Designing a minibinder for a Leptospira PF05258 family protein

How does a small protein grip a surface that is partly oily and partly charged? The site on this target, a PF05258 family protein from Leptospira borgpetersenii, sets hydrophobic side chains close to arginines and a histidine. Covering the oily groups is generally favorable, while covering the polar ones costs them their contact with water.

The target sequence, possibly one domain of the protein, is: MKEDLIPSKKIETSEFNVILSQMGITEDNLRERIFVHTLRNRWKEIVGPVFASHSEIDSIRSNRLRILVSHNAYKQELLFLQNRIIRESVRFVGKGIVRSIEISIGKLTTFYSPVLPETKEKKA

The starting binder, 64 residues with two helices, is: PSEEEKEEILSKVAARVVAKVLKEMNKKLGNGSPEEKLKFLKEHGQPAADEIASEYVKEIEARQ

The predicted pose of the binder on its target:
Amino acid sequence: MKEDLIPSKKIETSEFNVILSQMGITEDNLRERIFVHTLRNRWKEIVGPVFASHSEIDSIRSNRLRILVSHNAYKQELLFLQNRIIRESVRFVGKGIVRSIEISIGKLTTFYSPVLPETKEKKA
Amino acid sequence: PSEEEKEEILSKVAARVVAKVLKEMNKKLGNGSPEEKLKFLKEHGQPAADEIASEYVKEIEARQ
Repeated sequence: MKEDLIPSKKIETSEFNVILSQMGITEDNLRERIFVHTLRNRWKEIVGPVFASHSEIDSIRSNRLRILVSHNAYKQELLFLQNRIIRESVRFVGKGIVRSIEISIGKLTTFYSPVLPETKEKKA
Repeated sequence: PSEEEKEEILSKVAARVVAKVLKEMNKKLGNGSPEEKLKFLKEHGQPAADEIASEYVKEIEARQ
């Protein structure tokens, strides 16, 4: 029998909620993280590989899907796809989760991350 | 899925996050001060939530 961390007996709900609060975790932000990861896994399918490589989902907040793009040209193209993005999102995260998109130009995680992460440049 | 089922799912995911962070905290800060433990929770909670949410999504997709 393999045991994950088993909570000690009689852990009170209030202690559990205090720990979550100290972590900054709420029902809403945890649900939003699940939706974000669901859509990230399908992002290439929703917008195609070219736009997926030049954009990323940042967050979902107040029913708005926040998307970062590397250049203004991709913003214009993704705006034309807004209704498709919203419709496809229903298939994956359900109705009412994404009602509109917001697109900002900014640094992508892939764009900002080093291209060669295995170099010997990891110094203290 | 009912509202009760959605709450059960979120409770299970939240429990995984707490367990993961507490396990790591106890290994690294077993005798640490309350202030050190609070800092650990603040620093590691959101990254753990992100990891657990990602794992949960992969689990759900694998069932389909």

Every structure and every effect on binding described here is predicted by computation, not measured. Each variant is made from the best design so far, called the parent, and compared with it. Mutations carry forward only when a variant becomes the parent. Mutated residues, spelled out in full, belong to the binder; three-letter names belong to the target unless marked as the binder's.

Variant 1. Leucine 10 rests on Glu27, Leu30 and Arg31, leucine 41 on Gln22 and Met23, and alanine 49 on Ile25, while aspartate 50 bonds with Arg33 and His37. What follows from changing leucine 10 to isoleucine, leucine 41 to arginine, alanine 49 to tyrosine and aspartate 50 to glutamine? Result: The variant ranks far worse and has no reliable placement on the target. Added bulk or altered charge could be responsible, but no single mutation can be blamed.

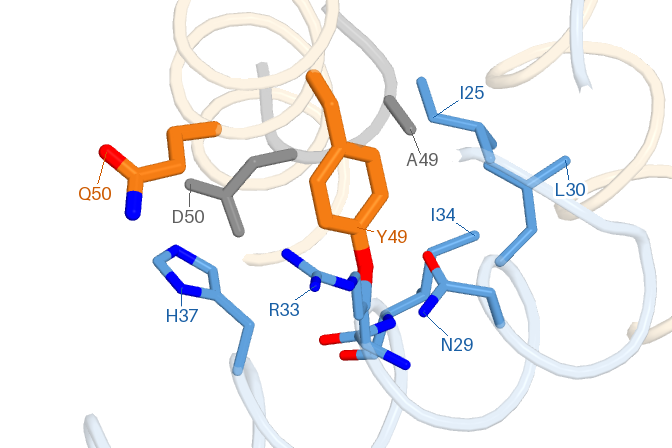
Alanine 49 to tyrosine and aspartate 50 to glutamine, with old side chains gray, new ones orange, and target residues including Ile25, Arg33 and His37 blue. Only one of the repeated predictions is pictured each time, with dashes for its possible hydrogen bonds; the text goes by what most predictions agree on, which may be fewer bonds.

Variant 2. Leucine 38, in the second helix, leans on Gln22. Does shortening it, leucine 38 to valine, matter? Result: The ranking is about the same. Valine only grazes Gln22, which suggests that close packing here contributes little.

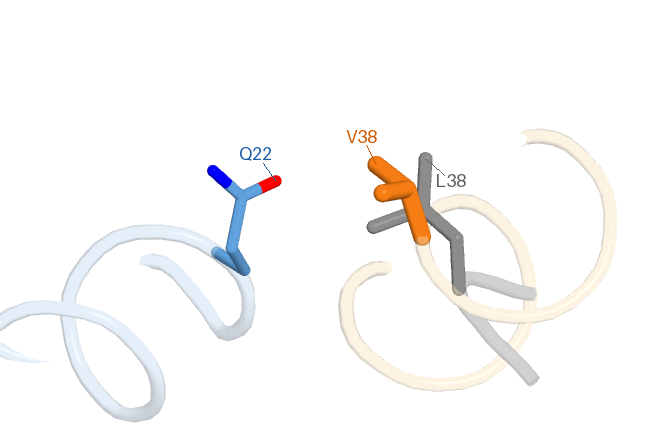
Leucine 38 to valine, beside target Gln22.

Variant 3. Valine 18 covers Phe16, Ile19 and Leu20, leucine 41 meets Gln22 and Met23, glutamine 46 hydrogen-bonds to Arg33 and the Gly24 backbone, and alanine 53 lies against Arg33 and Ile34. What about valine 18 to isoleucine, leucine 41 to methionine, glutamine 46 to methionine and alanine 53 to valine? Result: This set ranks about level with the parent. Positions 18 and 41 keep their partners, valine 53 also reaches His37, and methionine 46 lies along Ile25, Asn29 and Arg33. New packing may offset the lost hydrogen bonds, or those bonds may matter little.

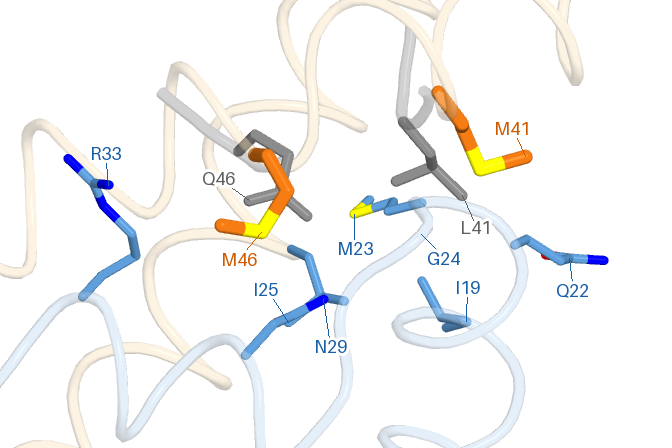
Glutamine 46 to methionine and leucine 41 to methionine, with target Gln22, Met23, Ile25 and Arg33.

Variant 4. Aspartate 50 forms a salt bridge with Arg33 and a hydrogen bond with His37. What does a nonpolar replacement of similar shape, aspartate 50 to leucine, do? Result: It ranks far worse, and no dependable complex emerges. Leucine plausibly crowds two polar side chains while offering neither a bonding partner.

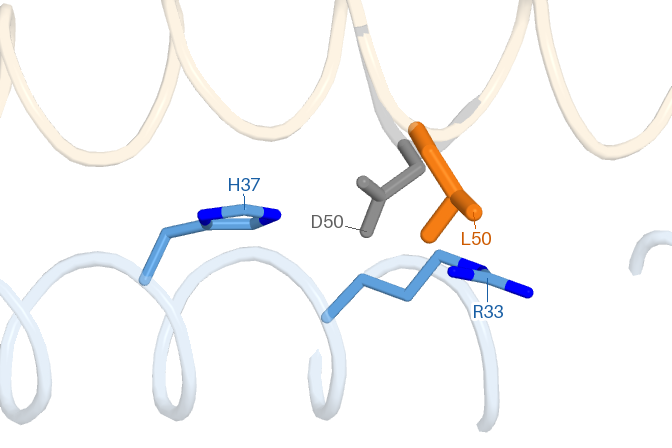
Aspartate 50 to leucine, laid onto the parent's pose beside target Arg33 and His37.

Variant 5. Glutamate 7 sits near the like-charged Glu27, leucine 22 brushes Ile19, and lysine 23 and tyrosine 56 have no consistent target partner. How do glutamate 7 to histidine, leucine 22 to phenylalanine, lysine 23 to methionine and tyrosine 56 to aspartate fare? Result: Together they rank far worse, leaving the binder's position uncertain. The sparse original contacts do not explain so large a drop.

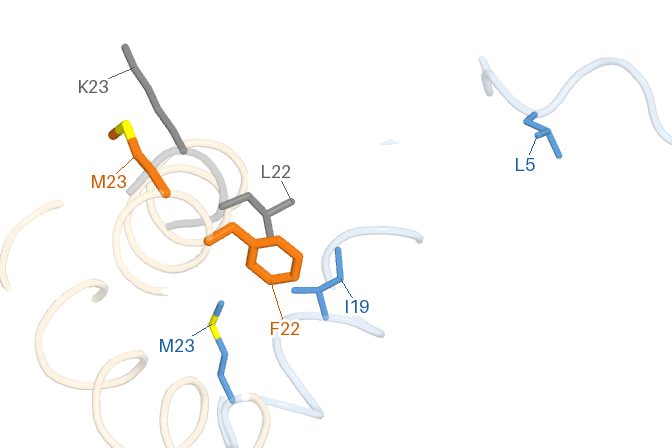
Leucine 22 to phenylalanine and lysine 23 to methionine, with target Leu5, Ile19 and Met23.

Variant 6. Lysine 58, in the second helix, makes no lasting contact with the target. What comes of lysine 58 to alanine? Result: The rank hardly moves. Alanine also stays clear of the target, so the lysine seems dispensable.

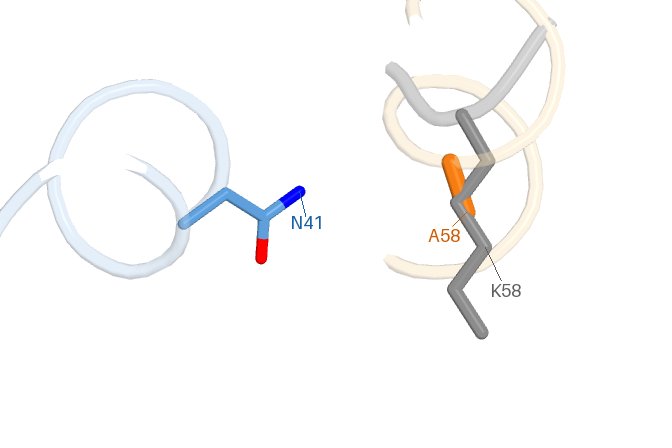
Lysine 58 to alanine, with target Asn41.

Variant 7. Glycine 45 lies just within reach of Met23 and Ile25. What happens when it gains a side chain, glycine 45 to serine? Result: The variant ranks far worse. Serine presses on both residues and hydrogen-bonds to the Met23 backbone, but binder Leu41 loses Gln22 and binder Ala49 loses Ile25. Even a small side chain may wedge the helix away from this target loop, costing more than a new bond repays.

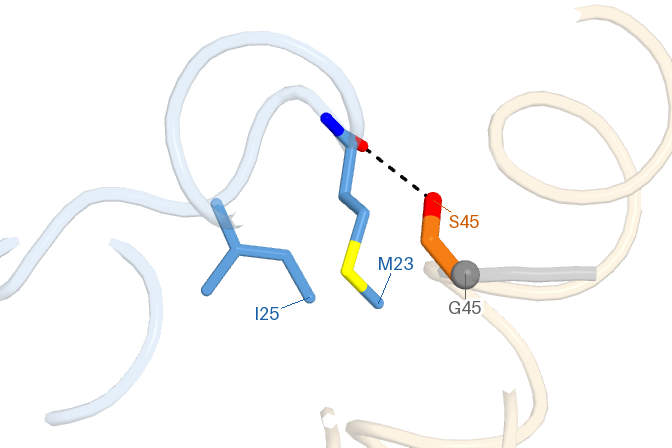
Glycine 45 to serine, beside target Met23 and Ile25.

Variant 8. Aspartate 50 pairs with Arg33 and His37 in the parent. What if it is trimmed, aspartate 50 to alanine? Result: The two designs rank about equally. Alanine scarcely reaches Arg33, and the binder shifts, bringing its Ile52 onto Leu30. The salt bridge thus appears optional, and leucine's trouble here probably comes from its oily bulk.

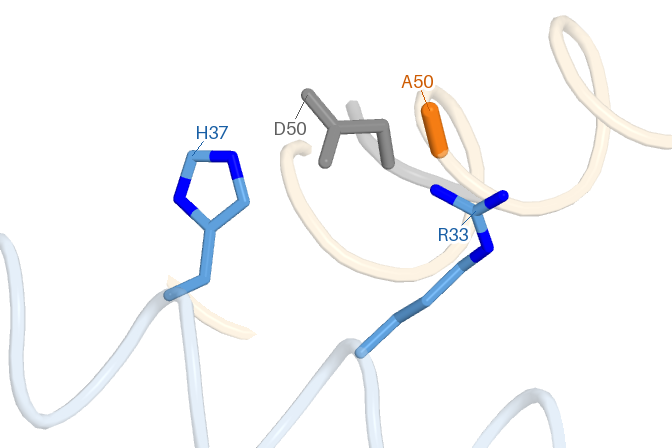
Aspartate 50 to alanine, with target Arg33 and His37.

Variant 9. Leucines 38 and 41 share Gln22, the latter also touching Met23, while lysine 23 and tyrosine 56 lack regular partners. Where do lysine 23 to methionine, leucine 38 to isoleucine, leucine 41 to phenylalanine and tyrosine 56 to valine lead? Result: The ranking is essentially unchanged. Phenylalanine keeps both contacts, isoleucine skims Gln22, and the other two stay off the target. Position 41 seems to accept varied hydrophobic shapes.

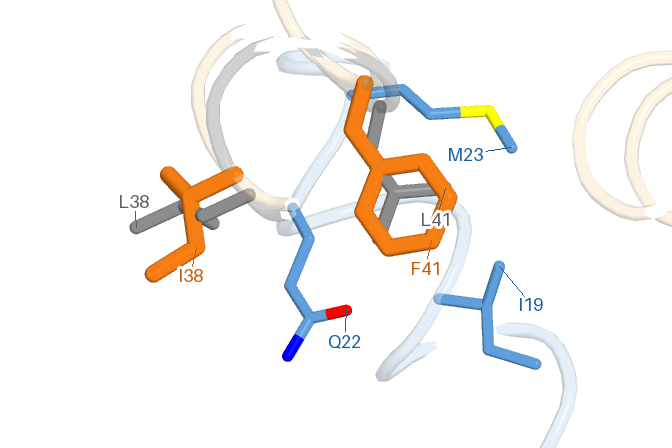
Leucine 41 to phenylalanine and leucine 38 to isoleucine, with target Ile19, Gln22 and Met23.

Variant 10. Valine 13, in the first helix, nestles against Leu30 and Ile34. How does this oily patch respond to valine 13 to tryptophan? Result: The design ranks far worse, with no trustworthy bound arrangement. The double ring is probably too large for the space, however well its chemistry matches.

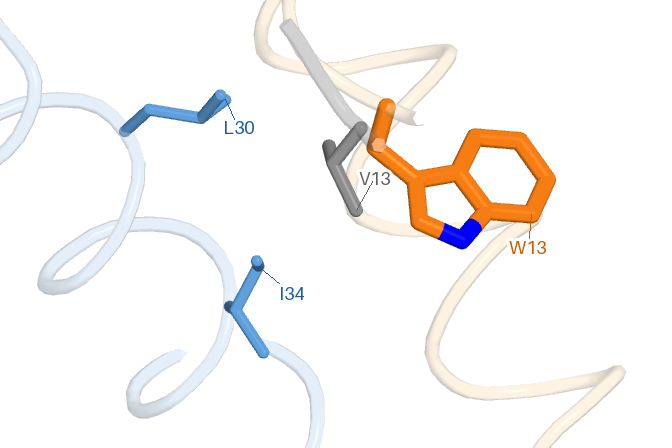
Valine 13 to tryptophan, with target Leu30 and Ile34.

Variant 11. Glutamate 7 lies near Glu27, alanine 14 touches Leu20, valine 18 spans Phe16, Ile19 and Leu20, and serine 54 meets His37. What is the effect of glutamate 7 to arginine, alanine 14 to glutamate, valine 18 to isoleucine and serine 54 to tryptophan? Result: This combination ranks far worse. In a shifted pose, arginine finds no partner, glutamate 14 just brushes Leu30, isoleucine retains only Phe16, and tryptophan lies on His37 and Asn41. A charge at the hydrophobic position 14 is a reasonable suspect, though it is not tested alone.

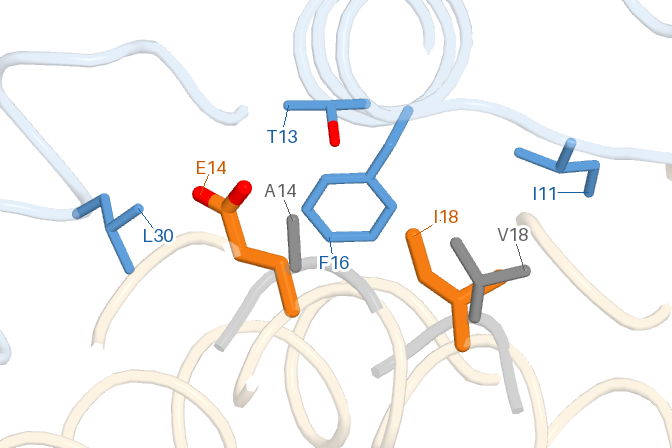
Valine 18 to isoleucine and alanine 14 to glutamate near target Phe16 and Leu30, with the parent laid onto the new pose.

Variant 12. Alanine 53 sits against Arg33 and Ile34. What does an acid beside that arginine, alanine 53 to aspartate, bring? Result: It ranks far worse, and the binder cannot be placed with any certainty. The short side chain likely holds its charge against Ile34, and aspartate is also a poor helix former.

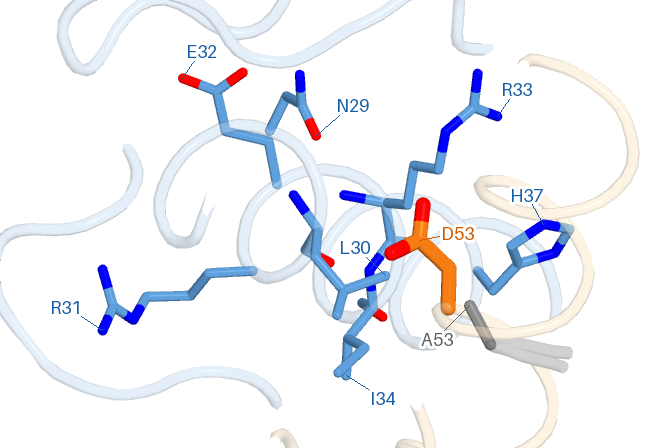
Alanine 53 to aspartate, laid onto the parent's pose near target Arg33, Ile34 and His37.

Variant 13. At the same spot against Arg33 and Ile34, how does the longer acid, alanine 53 to glutamate, compare with the parent? Result: It ranks worse. Glutamate makes a salt bridge with Arg33 and a hydrogen bond with His37, but the pose moves, and binder Leu10, Val13 and Ala14 lose Glu27, Leu30 and Leu20 respectively. The new bonds seem to come at the expense of first-helix packing.

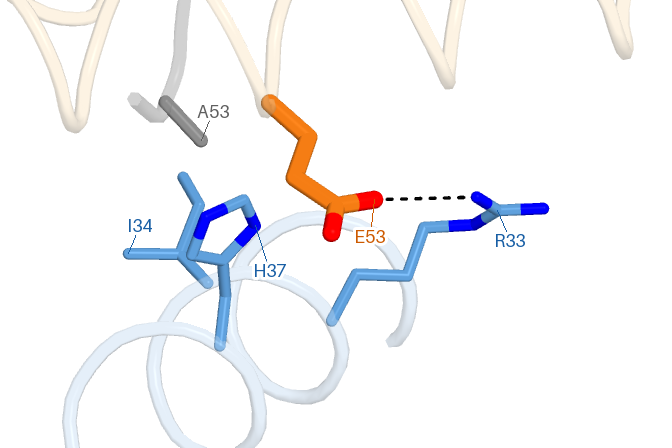
Alanine 53 to glutamate, with target Arg33, Ile34 and His37.

Variant 14. Valine 21 touches Met23, leucine 41 meets Gln22 and Met23, glutamine 46 bonds to Gly24 and Arg33, and tyrosine 56 has no settled contact. What of valine 21 to glutamate, leucine 41 to methionine, glutamine 46 to methionine and tyrosine 56 to methionine? Result: The variant ranks roughly alongside the parent. As the binder shifts, glutamate stays on Met23, methionine 41 adds Ile19, methionine 56 reaches Ile34, and methionine 46 leaves the target. The glutamine's hydrogen bonds again look expendable.

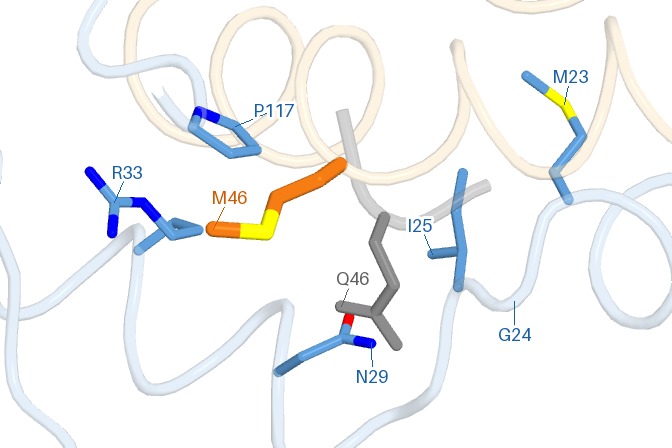
Glutamine 46 to methionine, with target Gly24, Ile25, Asn29 and Arg33.

Variant 15. Lysine 42 makes glancing contact with Gln22. Does lysine 42 to arginine alter anything? Result: No real difference in rank appears. Arginine lightly touches Gln22 and Met23, consistent with a peripheral position where either positive side chain serves.

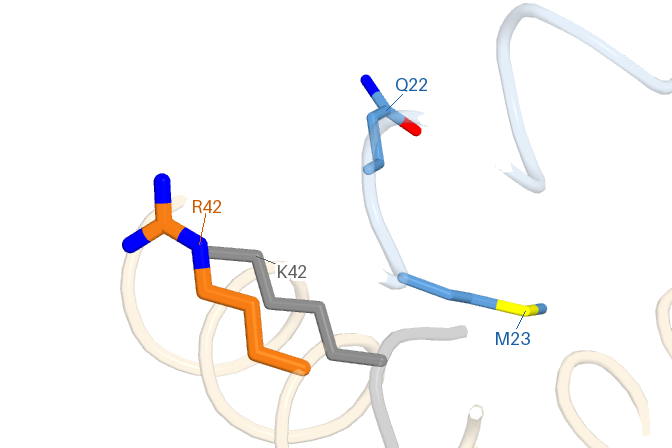
Lysine 42 to arginine, beside target Gln22 and Met23.

Variant 16. Alanine 15 touches Phe16 and serine 54 touches His37, while asparagine 26 and isoleucine 60 have no stable contacts. How do alanine 15 to arginine, asparagine 26 to glutamate, serine 54 to alanine and isoleucine 60 to valine perform? Result: The variant ranks better and becomes the parent, with all four mutations. Positions 15 and 54 keep their partners, binder Val18 gains Met23, and binder Glu61 loses its salt bridge with Arg42. Arginine's long stem may cover Phe16 more fully, and alanine may steady the helix, but the credit cannot be apportioned.

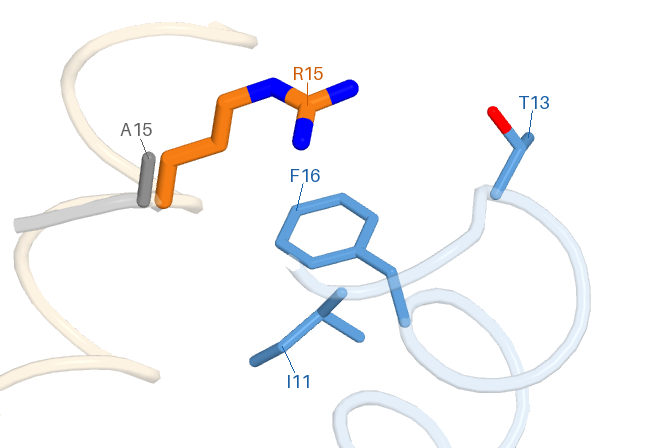
Alanine 15 to arginine, with target Ile11, Thr13 and Phe16.

Variant 17. In the new parent, alanine 14 contacts Phe16 and Leu20. What does enlarging it, alanine 14 to leucine, do? Result: This design ranks better and takes over as parent. Leucine keeps both partners and probably fills the hydrophobic space beside them more completely. The pose adjusts: binder Ile52 gains Leu30 as binder Val13 loses it, and binder Gln46 hydrogen-bonds to Asn29.

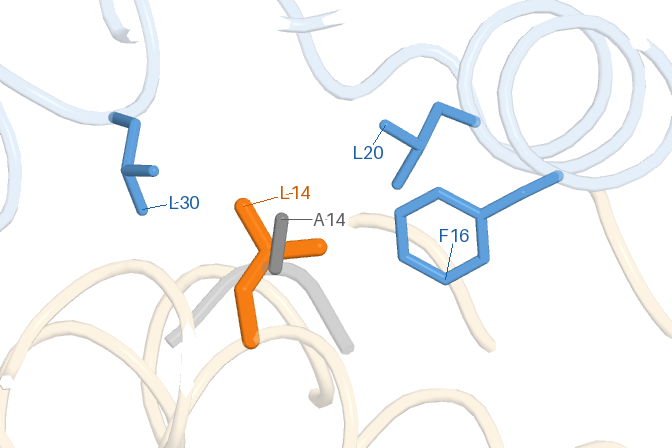
Alanine 14 to leucine near target Phe16, Leu20 and Leu30, with the earlier binder laid onto the new pose.

Variant 18. Serine 11, in the first helix, has no persistent target contact. What follows from serine 11 to aspartate? Result: It ranks about the same, so the parent stays. The pose shifts and some contacts are exchanged, but aspartate finds no partner, presumably leaving its charge in water.

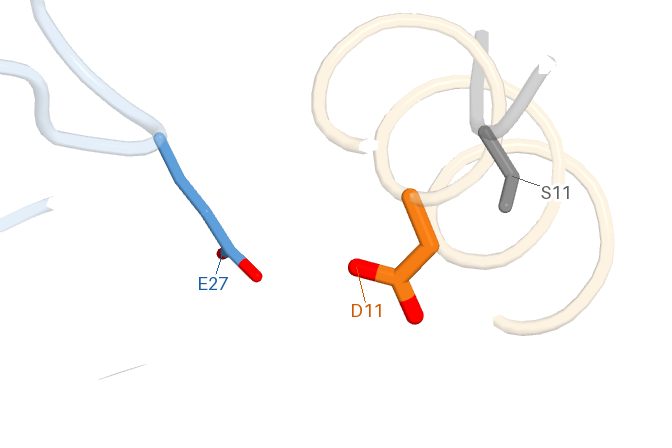
Serine 11 to aspartate, with target Glu27.

Variant 19. Arginine 15 lies on Phe16, leucine 38 on Gln22, alanine 53 on Arg33 and Ile34, and alanine 54 on His37. What happens with arginine 15 to lysine, leucine 38 to phenylalanine, alanine 53 to arginine and alanine 54 to glycine? Result: The set ranks far worse and yields no credible pose. Arginine 53 may crowd and repel Arg33, and glycine may loosen the helix, though neither effect is isolated.

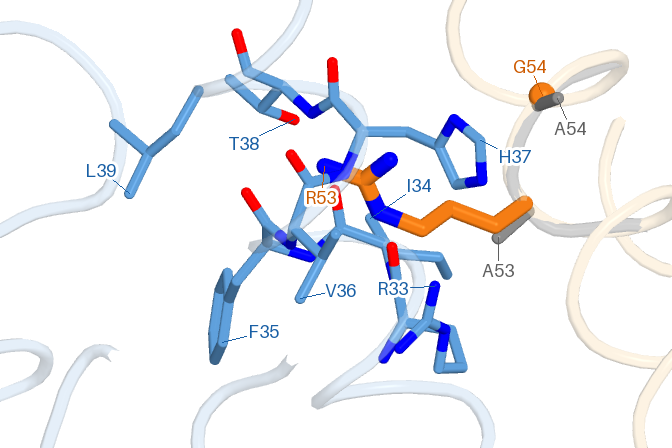
Alanine 53 to arginine and alanine 54 to glycine, laid onto the parent's pose near target Arg33, Ile34 and His37.

The best design overall is variant 17, which ranks better than the start and has a confidently predicted interface. It carries alanine 14 to leucine plus the four mutations of variant 16.

Its sequence is: PSEEEKEEILSKVLRRVVAKVLKEMEKKLGNGSPEEKLKFLKEHGQPAADEIAAEYVKEVEARQ

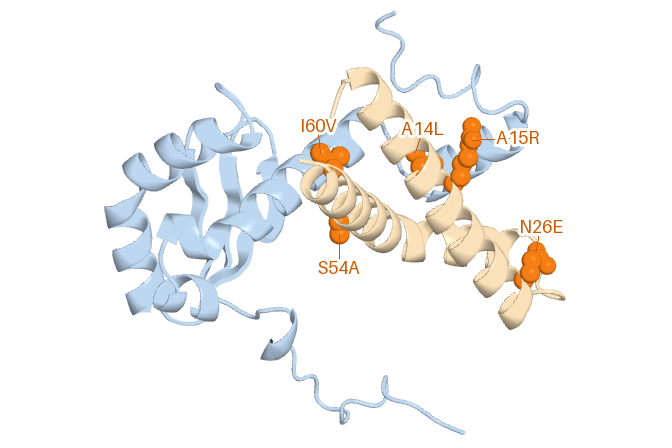
The final complex, with the target pale blue, the binder pale orange, and side chains that differ from the start as orange spheres.

What does this target want? The predictions favor nonpolar cover for Phe16, Ile19, Leu20 and Met23, supplied by the binder's Leu14, Val18, Val21, Leu22 and Leu41, with binder Arg15 also lying on Phe16. Leucine at position 14 is the only gain traced to a single mutation. The binder's Ile52, Ala53, Ala54, Tyr56 and Val57 extend the packing across target Leu30, Ile34 and His37.

Along the second helix, the predictions favor glycine at 45 and a small, uncharged residue at 53. Binder Asp50 pairs with Arg33, Arg40 and His37 in the final model; in the starting design, alanine can replace it but leucine cannot. Binder positions 38, 42, 46 and 58 appear more forgiving. The changes to avoid are tryptophan at 13, serine at 45, oily bulk at 50, and charge at 53 or possibly 14, even where the model offers a new hydrogen bond or salt bridge in return.